Designing a nanobody against a DUF3846 domain-containing protein

Our target, a DUF3846 domain-containing protein, has this sequence: MAEIIKTDGTRQPVQPANGTDFKLEEMQAIVGGDIELVFLNDTEIMVVNEEGKVHGLKHNPTATRIFKENHPSLSDYIVGDVLVCKEEQIK

The binder, a nanobody, starts from this one: DVQLVESGGGLVQPGGSLRLSCAASGDRVHRLTYGWYRQAPGKQRELVATITFLGSTKYADSVKGRFTISRDNAKNTVYLQMNSLRPEDTAVYYCNAIRRLGGEYYYEYWGQGTLVTVSS

A model of the two together, with the target as the first chain:
């Protein structure tokens, strides 16, 4: 199940418009700009704004928690609204 | 987990052409962003070209209009077409790939390099 995770903590279920995979325009609309892929684990990817920190996007505590659960030794954080989905849902 | 193998280097005359290949193998290599770097003797390694997993490309000013980076995701291979070669293009060319983990953290993968010599 894919989800939009907003900076306010909202987790919004979402499906690709074509039923199978998210297109670039869909992902860009969610994150508000150009995208970057963050590998969470063997099956899941987080799509983030490539320039989110440069543009001063708000910290995303829920996305950061998910990131740290998958990479507990890293001390980074996530900003902006993000998409969490399965690797196969991006072509 | 990711291996990169470059090929296609060699000796070429000024004005000539070469095509370098970088065969990628390993986990989810079609999602990686790739680059070609080069290092001439006594110089720092410099970026030549990059190609994102979506196919967006960037080039160093010194090679714009002469070099083209491309990728074939069916073969998991990245190419560097080098035209109008000059003696200053002589270097060991390295294939690079990155896997982002989040923000500023990423794994980098490097090939062993392929030598390009441009000389008469």
């Amino acid at each position: 199940m894919a989800e939009i995770i907003k900076t306010d903590g909202t987790r919004q279920p979402v499906q690709p418009a074509n039923g199978t995979d998210f297109k670039l325009e869909e992902m860009q609309a969610i994150v508000g700009g150009d995208i970057e892929l963050v590998f969470l684990n063997d099956t899941e990817i987080m799509v983030v704004n490539e320039e989110g920190k440069v543009h001063g996007l708000k910290h995303n505590p829920t996305a950061t928690r998910i990131f740290k659960e998958n990479h507990p030794s890293l001390s980074d954080y996530i900003v902006g609204d993000v998409l969490v989905c399965k690797e196969e849902q991006i072509k | 987990d990711v291996q990169l193998v470059e090929s296609g280097g060699g000796l070429v005359q000024p004005g000539g052409s070469l095509r370098l290949s970088c065969a990628a193998s390993g986990d989810r290599v079609h999602r990686l962003t790739y680059g070609w770097y080069r290092q001439a003797p006594g110089k720092q390694r410099e970026l030549v070209a990059t190609i994102t997993f979506l196919g967006s490309t960037k080039y160093a000013d010194s090679v714009k209009g002469r070099f083209t980076i491309s990728r074939d995701n069916a073969k998991n291979t990245v190419y560097l077409q080098m035209n109008s070669l000059r003696p200053e293009d002589t270097a060991v060319y390295y294939c690079n790939a990155i896997r982002r983990l989040g923000g500023e953290y990423y794994y980098e993968y490097w090939g062993q390099g392929t030598l390009v010599t441009v000389s008469s």

The site centres on a target strand running from Ile35 to Phe39. Around it lie helix residues such as Leu24, Met27 and Lys53, a loop stretch from His71 to Val79, and the end of the chain at Ile90 and Lys91. We number each chain sequentially, without an antibody numbering scheme.

Nothing here is measured: all structures and binding effects are computational predictions. Each variant puts mutations into the parent, the best binder so far, and is compared with it.

We begin in CDR1, with arginine 31 to leucine. The starting binder has no reliable pose, so we cannot say what the arginine touches. After this mutation, predicted affinity is about level with the parent's. The binding geometry remains uncertain, and we keep the parent.

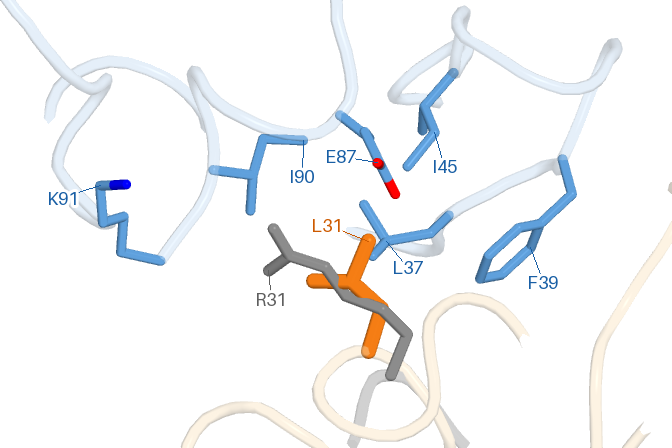
Arginine 31 to leucine near the target's Leu37, Phe39 and Ile90, with the old side chain gray, the new one orange and target residues blue. Dashes in these pictures mark polar contacts in a single prediction; the discussion ignores those that don't recur across predictions.

Next comes phenylalanine 53 to histidine, in CDR2, where the old contacts are likewise unknown. Carrying it, the binder forms a weaker predicted interaction than the parent. Histidine is the more polar ring, but without a dependable pose we cannot tie that to the result.

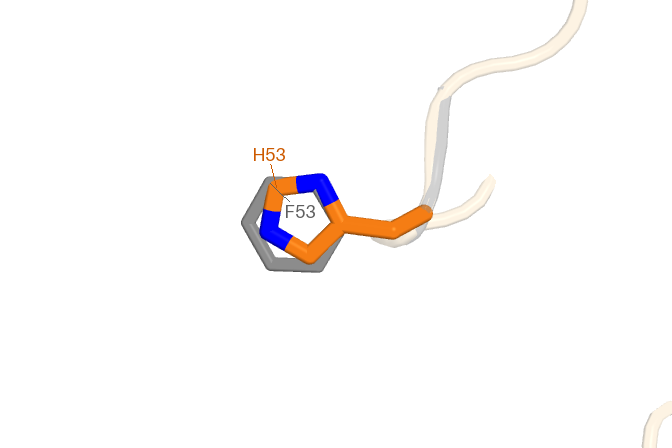
Phenylalanine 53 to histidine, with the old binder laid onto the new pose and no target residue close enough to draw.

One position along, we have leucine 54 to methionine, again with no known partners. Predicted binding goes down against the parent. The model still cannot place the binder, so we have no structural explanation.

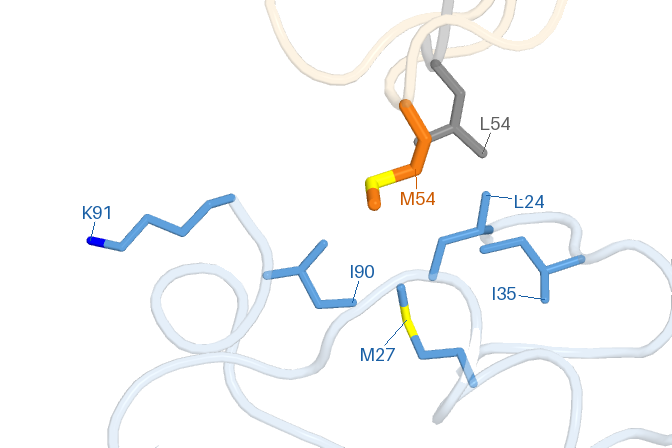
Leucine 54 to methionine, with the target's Leu24, Met27 and Ile35.

Back in CDR1, take arginine 28 to leucine, whose starting contacts are also unresolved. With it, the binder is expected to lose affinity. A positive charge is gone, but no trustworthy pose tells us whether that matters.

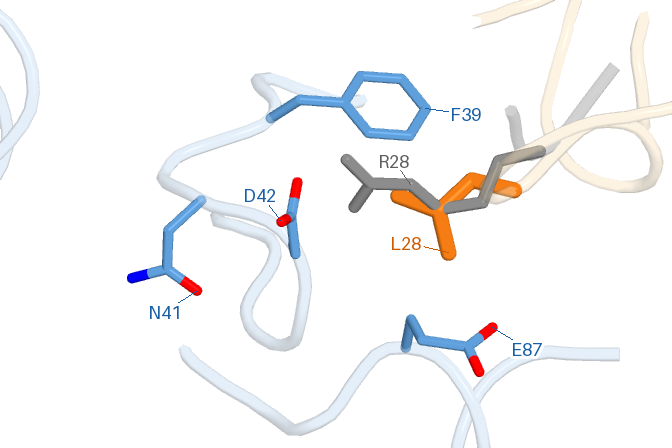
Arginine 28 to leucine, with the target's Phe39, Asn41, Asp42 and Glu87.

In CDR3, arginine 100 to aspartate reverses the charge of another residue we cannot yet place. The modelled interaction is weaker than the parent's. The site's many acidic residues might disfavor an added negative charge, though the pose is too uncertain to confirm it.

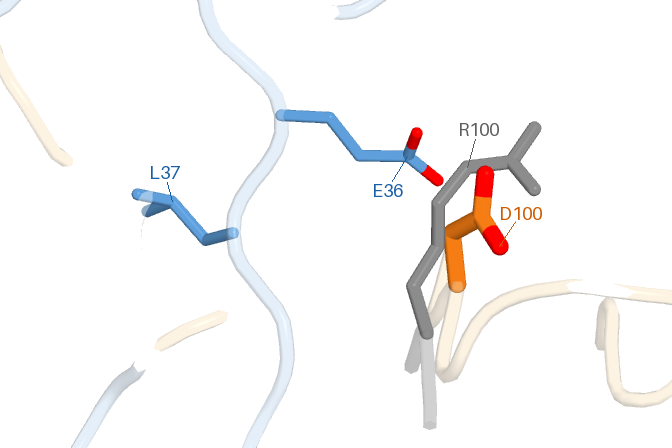
Arginine 100 to aspartate, with the target's Glu36 and Leu37.

Now we combine arginine 31 to isoleucine, arginine 100 to valine and glycine 103 to leucine, all without established contacts. Computed binding goes down. No clear pose emerges, and we cannot divide the loss among the mutations. The starting sequence remains the parent.

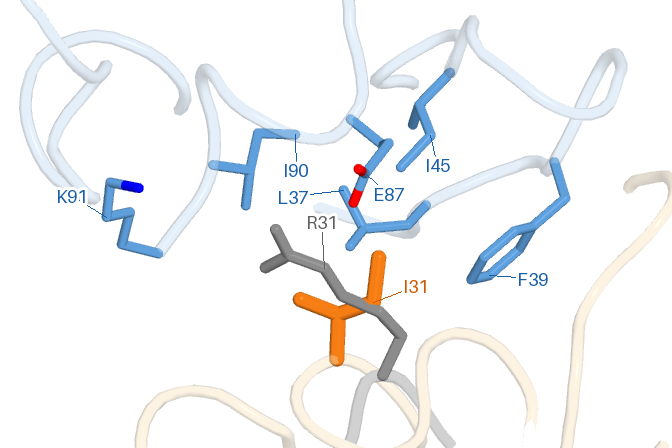
Arginine 31 to isoleucine, with the target's Leu37, Phe39, Ile45 and Ile90.

Another combination on that same unplaced parent is arginine 31 to leucine, phenylalanine 53 to histidine and glycine 103 to leucine. After these mutations, the binder shows a large gain in predicted affinity, and all three are carried forward.

We now have a pose to read. The binder's Leu31 rests against the target's Leu37, Phe39 and Ile90, and its His53 against Leu37. Its Leu103 lies on the target's Val48, Lys53 and Ile78, with a backbone hydrogen bond to Asp76. Covering two hydrophobic patches at once plausibly settles the binder. Neither Leu31 nor His53 helped alone, and Leu103 appeared in the previous variant, so context seems to matter.

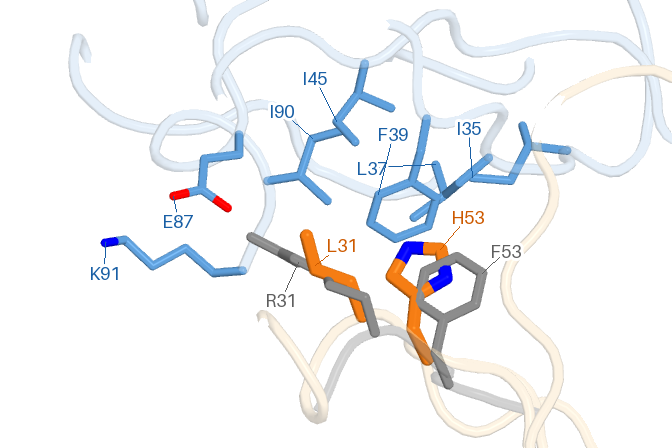
Arginine 31 to leucine and phenylalanine 53 to histidine, with the target's Ile35, Leu37, Phe39 and Ile90.

On this new parent we revisit leucine 54 to methionine. The leucine touches the target's Leu24. Carrying methionine, the binder forms a stronger predicted interaction, and this becomes the parent. The longer, flexible side chain keeps Leu24 and also reaches Met27. The same mutation hurt the starting sequence, so that reach probably pays only once the binder is seated.

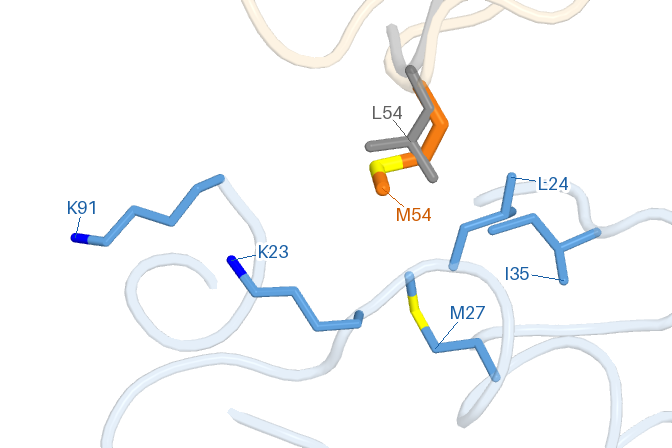
Leucine 54 to methionine, with the target's Leu24, Met27 and Ile35.

Consider leucine 31 to tyrosine, arginine 99 to aspartate and glutamate 104 to glycine together. In the parent, Leu31 contacts the target's Leu37, Phe39, Ile45 and Ile90, and Arg99 leans on Phe39. Glu104 forms a salt bridge to the target's Lys53 and meets Asp76 through packing and a backbone hydrogen bond. Predicted binding drops sharply, and the pose becomes unreliable. Size, charge and backbone flexibility all change, so no single mutation can take the blame.

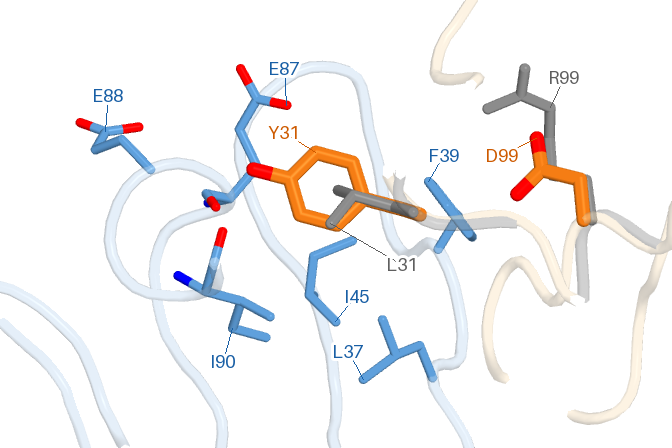
Leucine 31 to tyrosine and arginine 99 to aspartate, laid onto the parent's pose, with the target's Leu37, Phe39 and Glu87.

Leucine 103 to glycine removes the side chain lying on the target's Val48, Lys53 and Ile78. After it, the binder shows a large loss in predicted affinity. The backbone hydrogen bond to Asp76 survives, and the binder's Tyr105 gains a hydrogen bond to Ser75, but the leucine's packing disappears, as do Glu104's salt bridge and packing. This isolates Leu103 as important, most likely because it covers that hydrophobic patch.

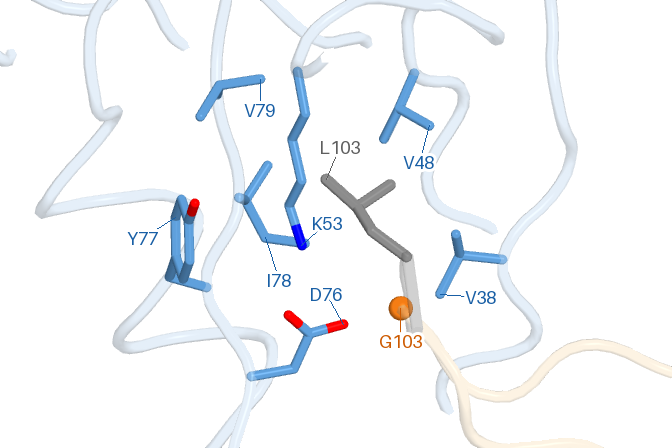
Leucine 103 to glycine, with the target's Val48, Lys53, Asp76 and Ile78.

Leucine 103 to serine puts a small polar group in place of that same leucine on Val48, Lys53 and Ile78. The computed interaction is far weaker than the parent's. Serine keeps the backbone bond, touches the target's Lys53, and hydrogen bonds to both Lys53 and Asp76, while the binder's Glu104 again loses its salt bridge. Polar bonds apparently cannot make up for leaving Val48 and Ile78 uncovered.

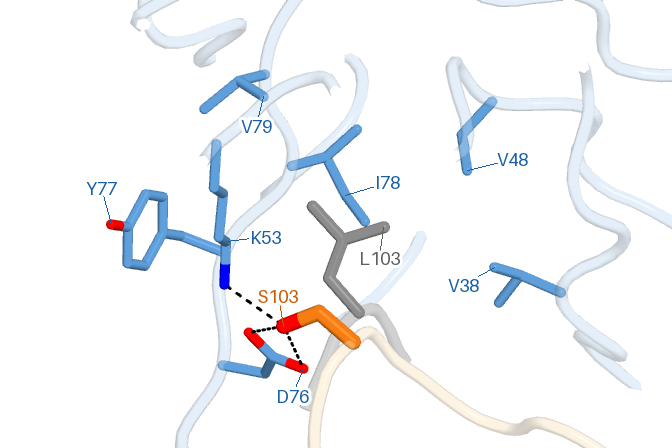
Leucine 103 to serine, with the target's Val48, Lys53, Asp76 and Ile78.

The next variant joins arginine 28 to asparagine, methionine 54 to leucine and arginine 100 to valine. Arg28 lies against the target's Phe39, Asp42 and Glu87 and hydrogen bonds to the backbone of Asn41 and Asp42. Met54 touches Leu24 and Met27. Arg100 rests on the target's Glu36 and Val38, makes a salt bridge to Glu36, and pairs backbone to backbone with Phe39. Modelled binding falls steeply, leaving no dependable pose. We already know leucine is less favorable at 54 here; removing arginines from an acidic surface probably adds to the damage.

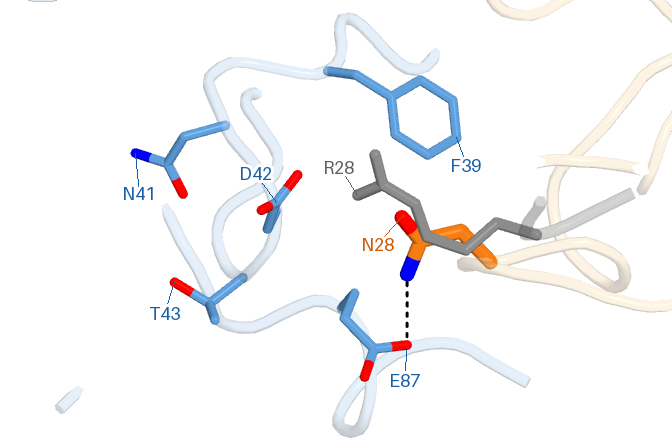
Arginine 28 to asparagine, with the target's Phe39, Asn41, Asp42 and Glu87.

With glycine 102 to tyrosine, we change a CDR3 residue that only grazes the target's Val38, Phe67 and Asp76. The binder is predicted to lose much of its affinity, and can no longer be placed with confidence. There may be no room for a ring, or the loop may need a backbone shape that favors glycine.

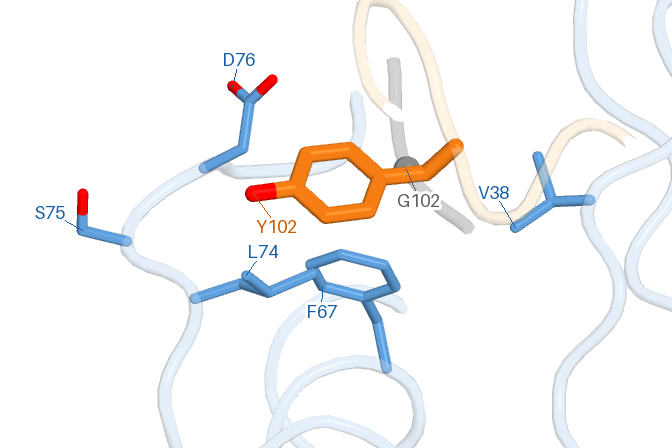
Glycine 102 to tyrosine, with the target's Val38, Phe67 and Asp76.

Next door, leucine 103 to tyrosine again replaces the contact with the target's Val48, Lys53 and Ile78. Carrying it, the binder forms a predicted interaction that about matches the parent's, so leucine stays. Tyrosine keeps those partners and the backbone bond, adds packing on Asp76, and hydrogen bonds to the backbone of Val79. The binder's His53 loses contact with the target's Ile35, and Glu104 loses its salt bridge. Since that bridge also vanishes with glycine and serine, hydrophobic bulk at 103 better explains the differences.

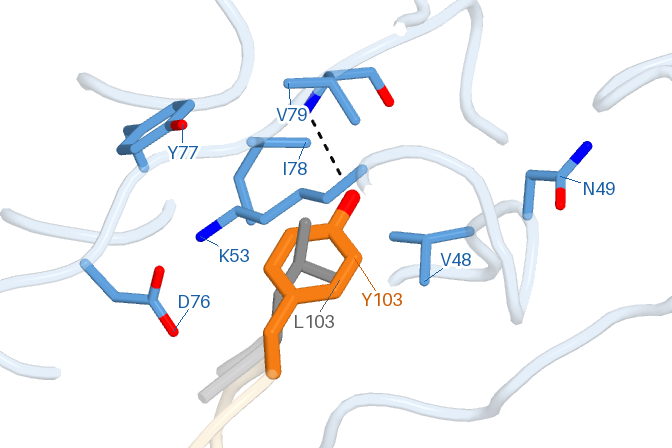
Leucine 103 to tyrosine, with the target's Val48, Lys53, Ile78 and Val79.

Now take leucine 31 to tyrosine, leucine 101 to glutamine and tyrosine 105 to aspartate. Leu31 sits in the target's patch around Leu37 and Phe39, and Leu101 touches His71 and Leu74. Tyr105 covers the target's Leu74, Ser75 and Asp76, hydrogen bonding to the Ser75 backbone. Predicted binding is far below the parent's.

Tyr31 gains hydrogen bonds to the backbone of the target's Glu87 and Ile90 but loses Leu37. Gln101 loses Leu74, and Asp105 sits near the target's like-charged Asp76. Lost packing and repulsion could both contribute.

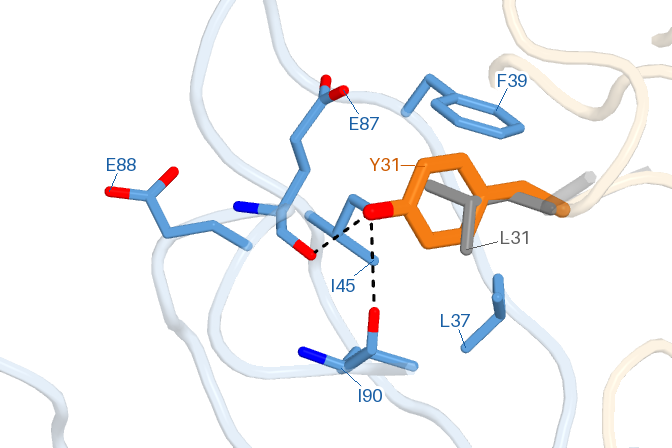
Leucine 31 to tyrosine, with the target's Leu37, Phe39, Glu87 and Ile90.

Tyrosine 105 to aspartate, by itself, removes that ring from the target's Leu74, Ser75 and Asp76. After it, the binder shows a loss in expected affinity. Aspartate keeps only the Leu74 packing, gives up the hydrogen bond, and probably repels Asp76. The loss is smaller than before, suggesting that Tyr31, Gln101 or both also cost something.

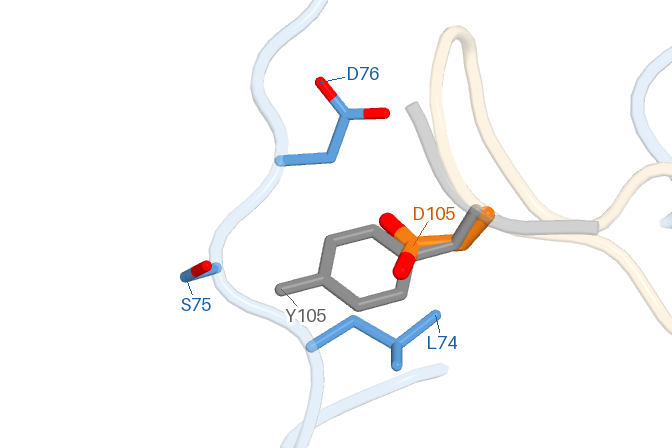
Tyrosine 105 to aspartate, with the target's Leu74, Ser75 and Asp76.

Arginine 99 to lysine changes a CDR3 residue leaning on the target's Phe39. The modelled interaction is about as strong as the parent's, and we keep arginine. Lysine makes the same contact, although the binder's Arg28 loses its hydrogen bond to Asp42. Either long, positive side chain seems to serve.

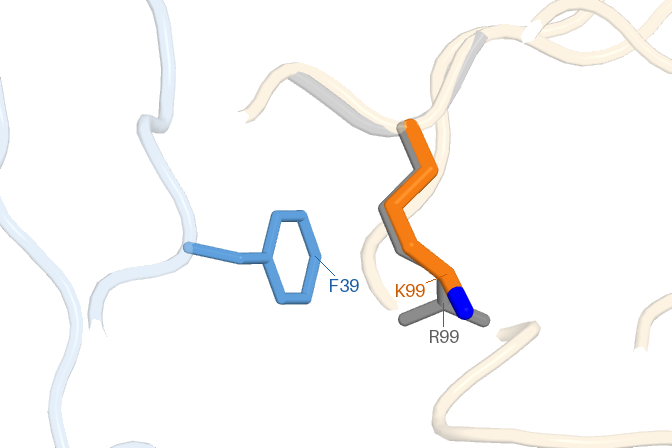
Arginine 99 to lysine, with the target's Phe39.

In CDR2, serine 56 to arginine changes a residue with no consistent target contact. Predicted binding goes up, and this variant becomes the parent. Arginine lies against the target's Asp34 and forms salt bridges with Asp34 and Glu50. The binder's His53 also trades the target's Ile35 for packing and a hydrogen bond with the Lys91 backbone. The likely gain comes from reaching acidic groups that serine is too short to engage.

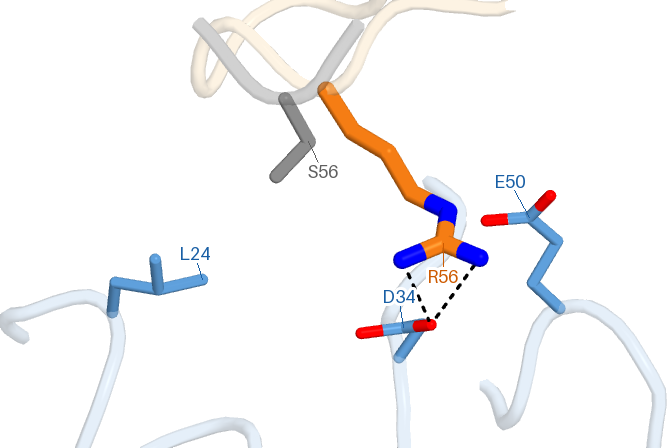
Serine 56 to arginine, with the target's Leu24, Asp34 and Glu50.

Leucine 101 to phenylalanine enlarges the CDR3 side chain resting on the target's His71 and Leu74. After it, the binder shows a large loss in predicted affinity. The ring keeps His71 but exchanges Leu74 for Phe39. The binder's Arg100 also loses the target's Val38, and His53 loses Lys91. Phenylalanine is hydrophobic too, so a poorer fit that shifts the binder seems the likely cause.

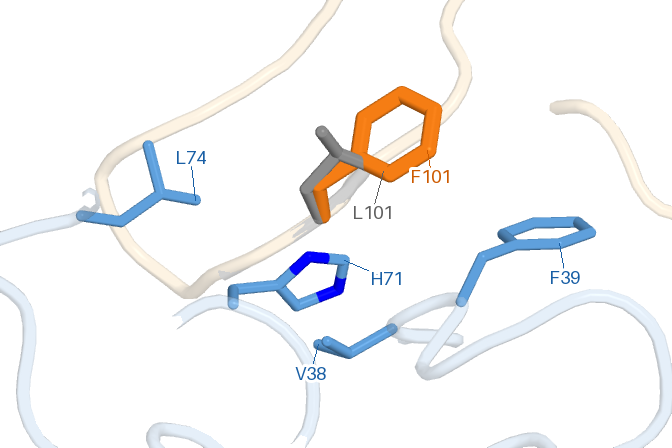
Leucine 101 to phenylalanine, with the target's Val38, Phe39, His71 and Leu74.

The best design therefore carries Leu31, His53, Met54, Arg56 and Leu103. It has a confidently modelled interface and is predicted to bind far better than the start.

Its sequence is: DVQLVESGGGLVQPGGSLRLSCAASGDRVHLLTYGWYRQAPGKQRELVATITHMGRTKYADSVKGRFTISRDNAKNTVYLQMNSLRPEDTAVYYCNAIRRLGLEYYYEYWGQGTLVTVSS

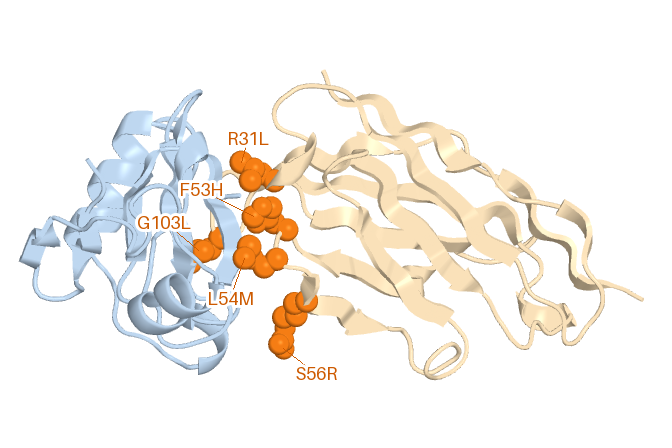
The final complex, with the target pale blue, the binder pale orange, and side chains that differ from the start as orange spheres.

So what does this target want? The predictions favor hydrophobic cover on separate patches. The clearest case is binder position 103, where leucine or tyrosine covers the target's Val48 and Ile78. They also favor leucine at 101 against His71 and Leu74, tyrosine at 105 beside Ser75, and methionine at 54 reaching Met27. The binder's Leu31 and His53 meet the target's Leu37, with Leu31 and Leu32 on Phe39, though their individual contributions remain unresolved.

Around those patches, the predictions favor long, positive side chains. The binder's Arg56 pairs with the target's Asp34 and Glu50, and its Lys58 with Glu50. Its Arg100 pairs with Glu36, Arg28 lies by Asp42, and position 99 accepts arginine or lysine.

They disfavor small residues at 103, phenylalanine at 101, tyrosine in place of Gly102, and aspartate at 105 near the target's Asp76. New hydrogen bonds, in these models, do not appear to repay the loss of well-fitted hydrophobic packing.